Side-chain substitutions in a minibinder against pyridoxal kinase

The binder covered a patch of loops on pyridoxal kinase, where exposed backbone and hydrophobic side chains lay among charged residues. It was a helical protein of 94 residues that met this surface mainly through its first two helices.

Target sequence: MSVISIQSQVAWGHVGNSAAVFPIQLAGIDVVAVPTTLLSNRPGYPTIRGRVLDVQLVADLLQGVEERGAIAAATMILSGYLGSADIAHEVADFVARAKAQNPALLYCCDPVLGDRDRGMFVRPDIPPLVRDTLCPLADIITPNHFEFEFLCGARAATAGDLIARAGAVMARGPSTIVVTSAELADTPDGEIETLAIERSGGWRVRTPRVPISPSGTGDLFAALFASARVRGAATPAALSYAASAIHGVLERTAQRGTEEMRIVESADVMLDPKRRFAAIATPHHPGRVS

Starting binder: SRESLYDELEVAYEYASSLLERGPGLSPKKFQEVVQHFQILYGSQLISLLEEFMPPGDVEEYKRLRERARREKTVEALRALIEYLRELLSRVFA

Backbone model:
């Protein structure tokens, strides 16, 4: 079992591959980490060094891991922050080649575009590529609520709206949509929720909001959900695990009072979350709304 | 090509302009973060294109305004950079 993980990378801190690799490895899964950026740290500190990689370097890395048999060995490709349109095209080409060579391989696209607080923080030519090229290639997508609304082209204020709009997105490619950090009309005060939607049904999990907002929580969630799916968990079990594990990491981080997530220190929580939050089936179904 | 430079400048201008529209409503820390995203996305690659196709004076002025935006982290510094990106766009094919 292995995951090819294509996303940003930092030398110091926990975003992109630097947030995702350890949780996947902790689950007993080999990781082929391919960076799209190399930075000293994530944006938001007083200084930052590094760059988005040249597309030729990313293409060379993808070709090289393919030559080592990484496509045949992979259970999943996971993509996150892409950096440039040229890199996005290279990743799309790689995914298409990989699925042709290994039809059982799953592609999980984390459509990293922005959030409600900051808006879009990627190049303006990235969102259309994610919506129109990468997401249609995906089996699984993991947008936050803001990104989901971009992908479906409409607001989704209720669980019913969200699930109905997911049906239209699934018609274009992905069979599983996981919408993270959702705040819906019926989300209780002080809570946050994640929903997973498939043609067979939908599930929601609610967790207490931890009053911190470290960078990389989306990257960590996608990694935890992906690792559970790679190990054979069905969607509701993967959803419950990922939500429970990330809640525990955030509680540990809040307890320590640090800007960076305490991912390595929280290995115990990711192996066996102290609090488990159930994924509850929803009454709504995509494509059955009439 | 000059067309590639023009396209990159146009994308940079569009991105920076969207940040300026949102900037006054952001906390100083969030504003710093979004300016840093611009600097990472439109750094050495854009400079290389400018060096290939534009006079050295234009390259040096872009570098100066980019460094000002990085150092000052203000709406005013970002606005100056945006205005210069618009000027560069008008001169790519001159």
């Amino acid at each position: 079992m292995s995951v090819i993980s294509i996303q940003s990378q930092v030398a110091w801190g926990h975003v992109g591959n630097s947030a995702a690799v350890f949780p996947i490895q902790l689950a007993g899964i080999d990781v082929v980490a391919v960076p799209t950026t190399l930075l000293s740290n994530r944006p938001g500190y007083p200084t930052i060094r590094g760059r988005v990689l040249d597309v030729q370097l990313v293409a060379d890395l993808l070709q090289g891991v393919e030559e080592r048999g990484a496509i045949a060995a992979a259970t999943m490709i996971l993509s996150g922050y892409l950096g440039s349109a040229d890199i996005a095209h290279e990743v799309a080409d790689f995914v298409a080649r990989a699925k042709a060579q290994n039809p059982a391989l799953l592609y999980c696209c984390d459509p990293v575009l922005g959030d409600r607080d900051r808006g879009m923080f990627v190049r303006p030519d990235i969102p259309p590529l994610v919506r129109d090229t990468l997401c249609p290639l995906a089996d699984i997508i993991t947008p936050n609520h803001f990104e989901f609304e971009f992908l479906c082209g409409a607001r989704a204020a209720t669980a019913g709206d969200l699930i109905a709009r997911a049906g239209a997105v699934m018609a274009r490619g992905p069979s599983t949509i996981v919408v993270t950090s959702a705040e819906l009309a019926d989300t209780p005060d002080g809570e946050i929720e994640t929903l997973a939607i498939e043609r067979s049904g939908g599930w929601r999990v609610r967790t207490p909001r931890v009053p911190i907002s470290p960078s990389g929580t989306g990257d960590l969630f996608a990694a935890l959900f992906a690792s559970a799916r790679v190990r054979g968990a069905a969607t509701p079990a993967a959803l419950s695990y990922a939500a429970s594990a990330i809640h525990g990491v955030l509680e540990r981080t809040a307890q320590r009072g640090t800007e960076e997530m305490r991912i390595v220190e929280s290995a115990d929580v990711m192996l066996d979350p102290k609090r488990r939050f159930a994924a509850i089936a929803t009454p709504h179904h995509p494509g059955r709304v009439s | 090509s000059r067309e590639s430079l023009y396209d990159e400048l146009e994308v940079a201008y569009e991105y920076a302009s969207s940040l300026l529209e949102r900037g006054p409503g952001l906390s100083p820390k969030k504003f710093q973060e979004v300016v840093q995203h611009f600097q990472i996305l439109y750094g050495s690659q854009l400079i290389s294109l400018l060096e290939e196709f534009m006079p050295p004076g234009d390259v040096e002025e872009y570098k100066r305004l980019r460094e000002r935006a990085r150092r000052e982290k203000t709406v005013e510094a970002l606005r100056a950079l945006i205005e210069y990106l618009r000027e560069l766009l008008s001169r790519v094919f001159a």

Nothing here was measured experimentally; all structures and binding effects are computational predictions. Each variant was built from and compared with the parent sequence, meaning the best design up to that point.

The first round put asparagine in place of Gln36, in the binder's second helix, and predicted binding was essentially unchanged. Glutamine had hydrogen-bonded to the backbone of target Gly44 and Tyr45, whereas the shorter amide bonded to that of Pro43 and Tyr45. Binder Gln32 meanwhile lost its bonds to the same loop, perhaps offsetting any gain. The substitution was not kept.

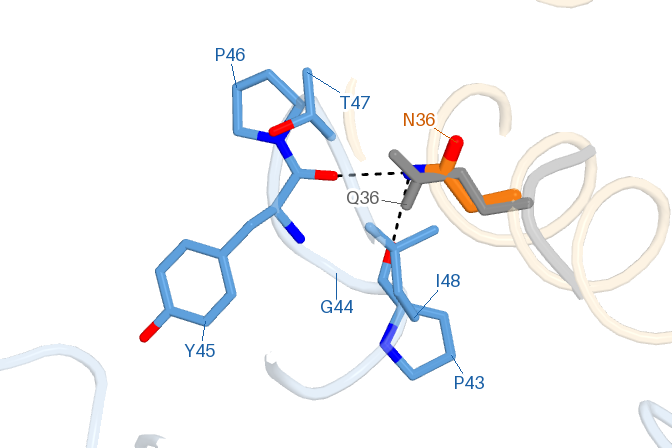
Binder Gln36 (gray) and its asparagine replacement (orange), with target residues Pro43 through Ile48 (blue). Here and below, any dashes link polar atoms that lie close in one sampled model; the description keeps to bonds found in a majority of the models.

Tyrosine in place of Asp7, in the first helix, was predicted to be beneficial. The aspartate had made no lasting contact, while tyrosine lay against target Asp125 and hydrogen-bonded to it. A long, neutral hydrogen-bond donor probably suited this acidic neighbor better than another acid did. Tyr7 entered the parent sequence.

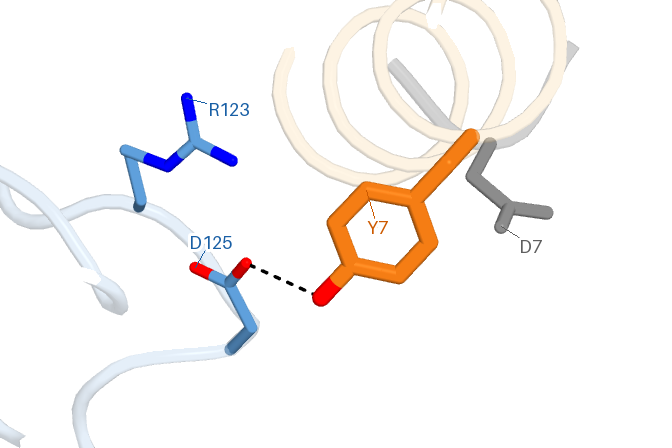
Tyrosine in place of Asp7, with target Arg123 and Asp125.

With asparagine in place of Lys30, in the second helix, the binder was predicted to bind more tightly. In the parent sequence, lysine only grazed target Asp117 and Arg118. Asparagine hydrogen-bonded to the Asp117 backbone and rested against Arg118, so it may have helped both by fitting the loop and by removing a positive charge near the arginine. It was carried forward.

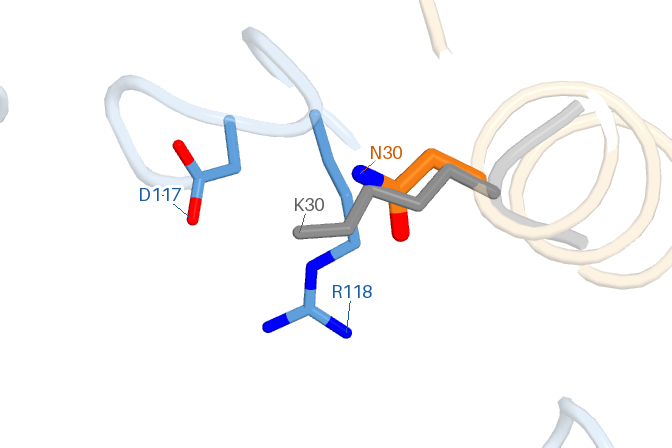
Asparagine in place of Lys30, with target Asp117 and Arg118.

The next round combined asparagine in place of Gln36 with tyrosine in place of Gln39, both in the second helix, and the calculation favored the pair. Asn36 again shifted a backbone hydrogen bond from target Gly44 to Pro43, and it fitted against Pro43 and Ile48. Tyr39 brushed target Ile48 and Arg49, where glutamine had made no persistent contact. Asn36 alone had been neutral, but in an earlier background, so neither substitution could be given the credit. Both were kept.

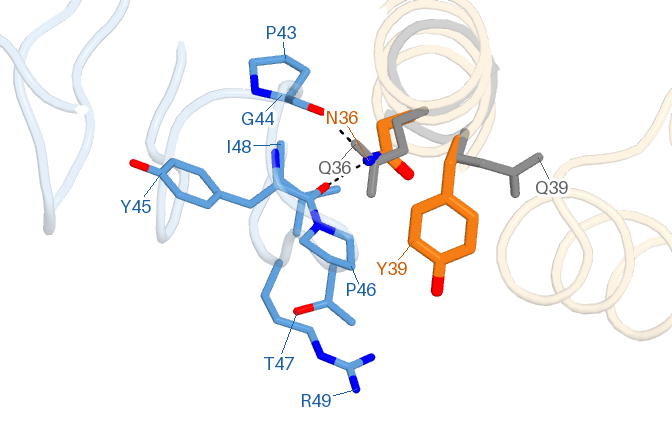
Asparagine in place of Gln36 and tyrosine in place of Gln39, with target Pro43 through Arg49.

Tryptophan in place of Ser44, in the third helix, was predicted to be neutral. Serine had scarcely reached target Arg51, and the large ring lay against both Arg51 and Asp54. Binder Arg22, Leu26 and Ile40 lost contacts elsewhere, however, which may have canceled the benefit. The parent sequence retained serine.

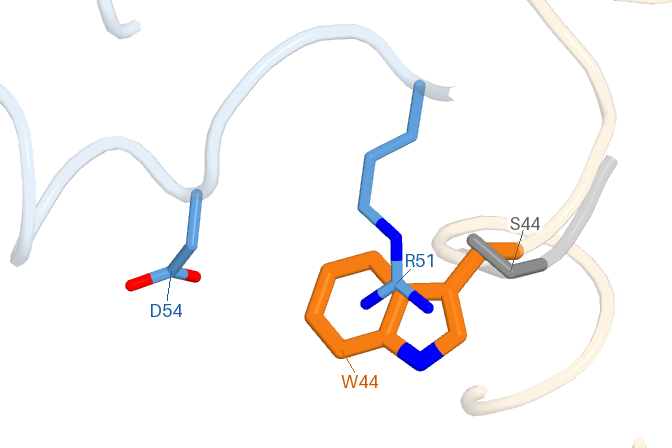
Tryptophan in place of Ser44, with target Arg51 and Asp54.

Phenylalanine in place of loop residue Leu26, together with leucine in place of Arg70 in the fourth helix, reduced predicted binding. Phe26 met target Arg118 as leucine had, and position 70 still only skimmed the loop around target Pro46. Elsewhere, binder Tyr39 and Glu67 gained polar contacts with target Arg49, while binder Val11 and Tyr15 lost touch with target Arg123. Loosening of the first helix might explain the result, but neither substitution was isolated, and both were dropped.

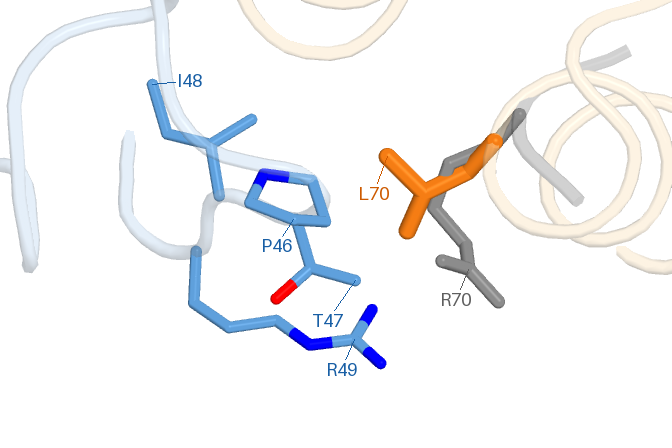
Leucine in place of Arg70, with target Pro46 through Arg49.

Arginine in place of Lys29, in the second helix, left predicted binding about the same. Either positive side chain formed a salt bridge with target Glu259, and lysine stayed.

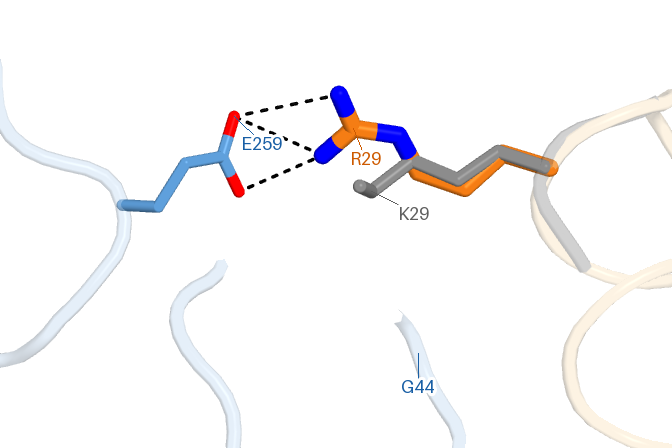
Arginine in place of Lys29, with target Gly44 and Glu259.

Lysines in place of both Glu33 and Ile40, in the second helix, were predicted to be strongly deleterious. The variant could not be placed reliably on the target, so only the old contacts offered clues. Glu33 had formed a salt bridge with target Arg118, and Ile40 had nestled against target Leu39, Ile48 and Arg51. One lysine would presumably face a like charge and the other a largely hydrophobic patch. Either could have done the damage, and neither was kept.

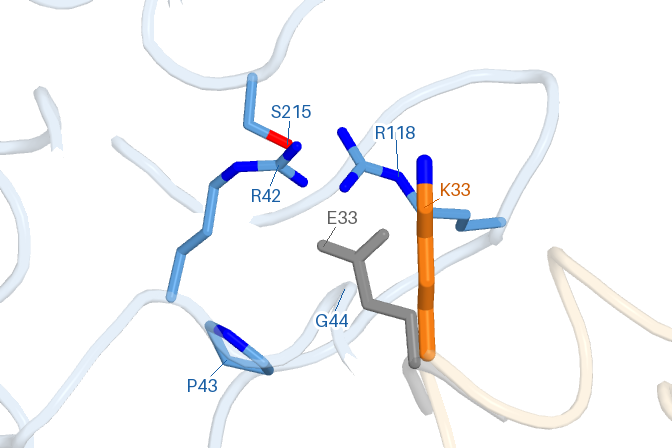
Lysine in place of Glu33, overlaid on the parent's pose, with target Arg42, Pro43, Gly44, Arg118 and Ser215.

A variant with tyrosine in place of Arg22, in the first helix, and phenylalanine in place of Gln32, in the second, was predicted to bind far more weakly. Arg22 had hydrogen-bonded to the backbone of target Arg118 and Met120, but tyrosine found no stable partner. Phe32 lay against target Tyr45 and Pro46 but lacked glutamine's bond to the Gly44 backbone. The rings apparently could not make up for the lost hydrogen bonds, although their separate effects were unknown. The pair was discarded.

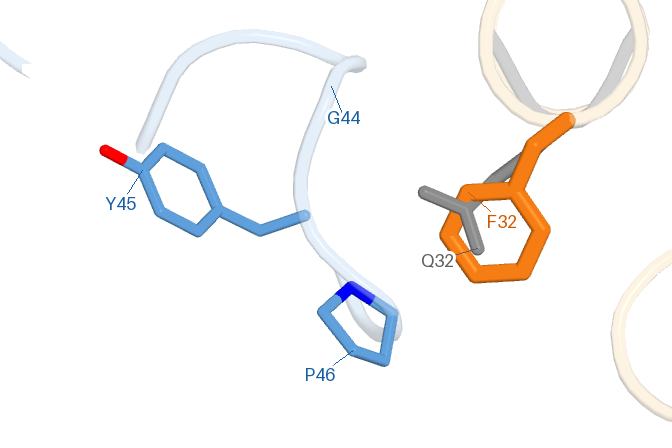
Phenylalanine in place of Gln32, with target Gly44, Tyr45 and Pro46.

Lysine in place of Tyr7 was disfavored by the calculation. A positive charge might seem a natural partner for target Asp125, yet lysine never settled against the target, and the tyrosine's packing and hydrogen bond were lost. Since neither aspartate nor lysine engaged here, the ring's shape and hydroxyl probably mattered more than charge. Tyr7 remained.

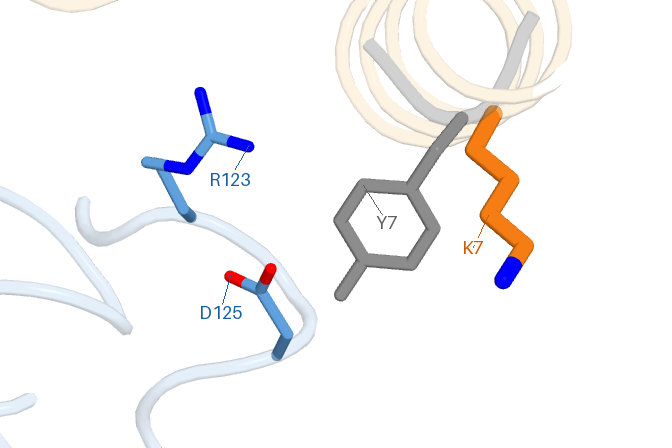
Lysine in place of Tyr7, with target Arg123 and Asp125.

Alanine in place of Val11, in the first helix, and aspartate in place of Lys29 were together predicted to be neutral. Valine had touched target Arg123, Pro124 and Asp125, whereas alanine hardly reached Pro124, and Asp29 gave up the salt bridge to target Glu259. The contacts did not explain why these losses were tolerated. The parent sequence stood.

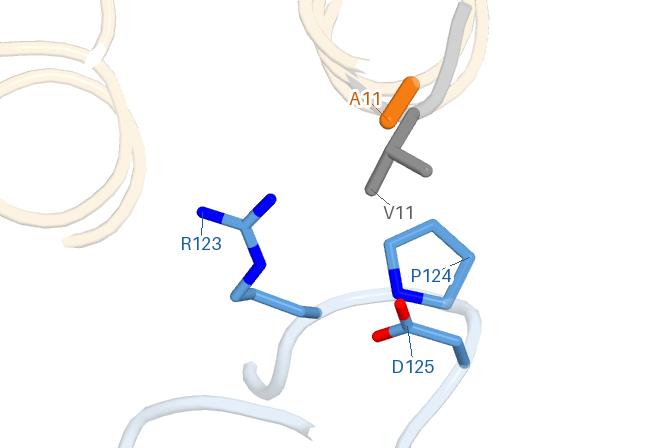
Alanine in place of Val11, with target Arg123, Pro124 and Asp125.

Glutamine in place of Glu8, in the first helix, was predicted to destabilize the complex. A salt bridge with target Arg123 became a hydrogen bond. Because the two side chains are nearly the same size, the missing negative charge was the likely cause. Glutamate was retained.

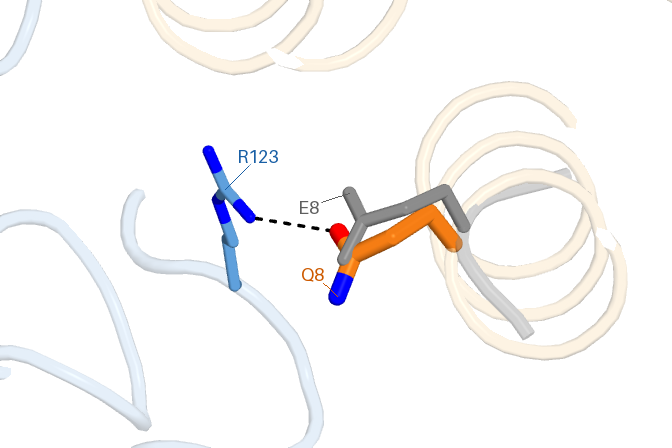
Glutamine in place of Glu8, with target Arg123.

With lysine in place of Glu8, predicted binding was greatly reduced. A positive charge now sat close to target Arg123, which also lost its contacts with binder Val11 and Tyr15. The order at this position, acid above neutral amide above base, was consistent with attraction giving way to repulsion. Lysine was not adopted.

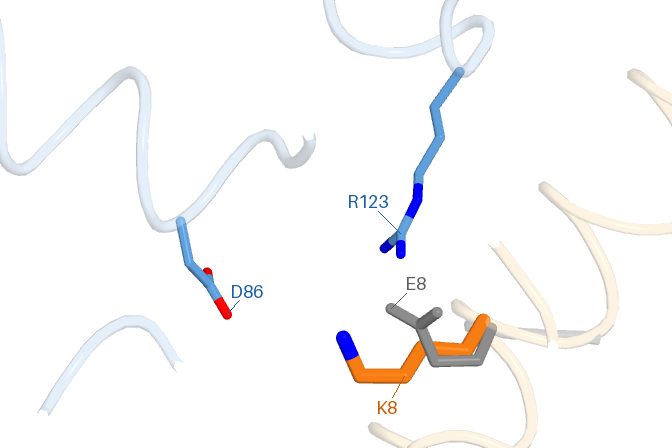
Lysine in place of Glu8, with target Asp86 and Arg123.

Glutamine in place of Ser44 made no appreciable difference to predicted binding. It made fuller contact with target Arg51 than serine had, but, as with tryptophan, extra contact here seemed to count for little. Serine stayed.

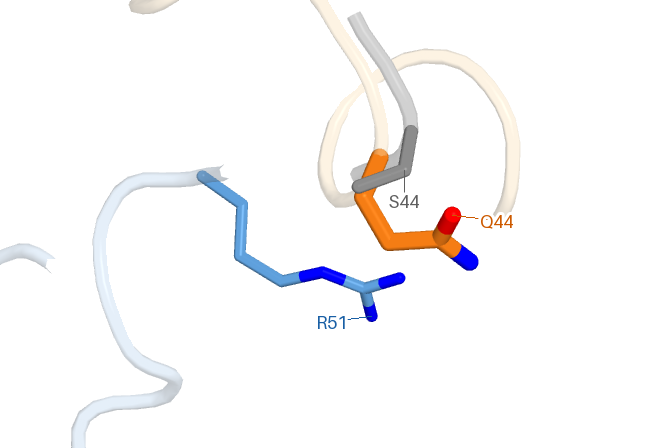
Glutamine in place of Ser44, with target Arg51.

Phenylalanine in place of Tyr42, in the loop after the second helix, was predicted to stabilize the complex. Both rings rested against target Arg123, so the contacts gave no clear reason. The tyrosine hydroxyl had no hydrogen-bond partner on the target, and removing it may have lowered the cost of shedding water. Phe42 was kept.

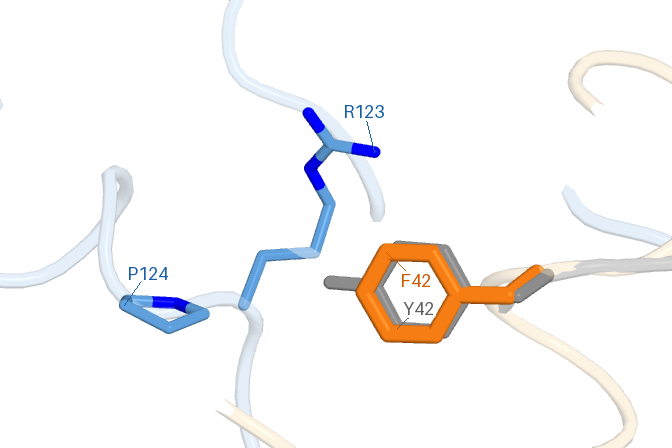
Phenylalanine in place of Tyr42, with target Arg123 and Pro124.

The best design of the series differed from the start by Tyr7, Asn30, Asn36, Tyr39 and Phe42. It was predicted to bind far more tightly than the starting binder, and its interface was modelled with confidence.

Final binder: SRESLYYELEVAYEYASSLLERGPGLSPKNFQEVVNHFYILFGSQLISLLEEFMPPGDVEEYKRLRERARREKTVEALRALIEYLRELLSRVFA

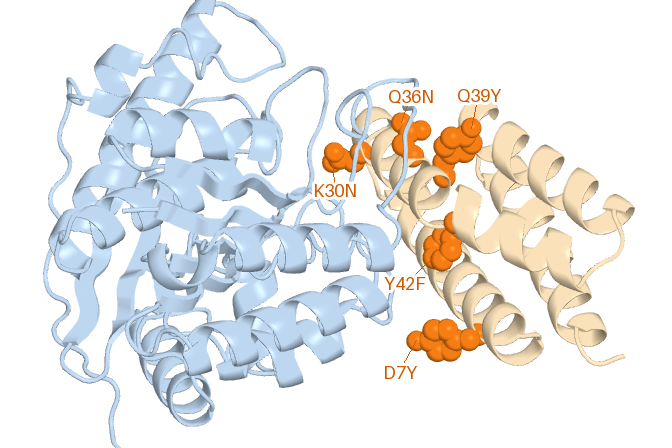
The final complex, with the target in pale blue, the binder in pale orange and the side chains that differ from the start as orange spheres.

Around target Arg123 and Asp125, the predictions favored an acid at binder position 8, tyrosine at 7 and phenylalanine at 42. Along the target's exposed loop backbone, they favored hydrogen-bond donors on the binder: Asn30 and, on evidence from paired substitutions, Arg22, Gln32 and Asn36, the last accompanied by Tyr39. Another pair supported keeping an acid at binder position 33, facing target Arg118, and a hydrophobic side chain at 40, facing target Leu39 and Ile48. Binder Tyr15, His37 and Leu41 also lined the interface but were never varied, while positions 11, 29 and 44 tolerated what was tried.

The predictions argued against a positive charge at binder position 8, aspartate or lysine at 7, lysines at 33 and 40 together, and aromatic rings at 22 and 32 together. Less strongly, they also disfavored pairing Phe26 with Leu70.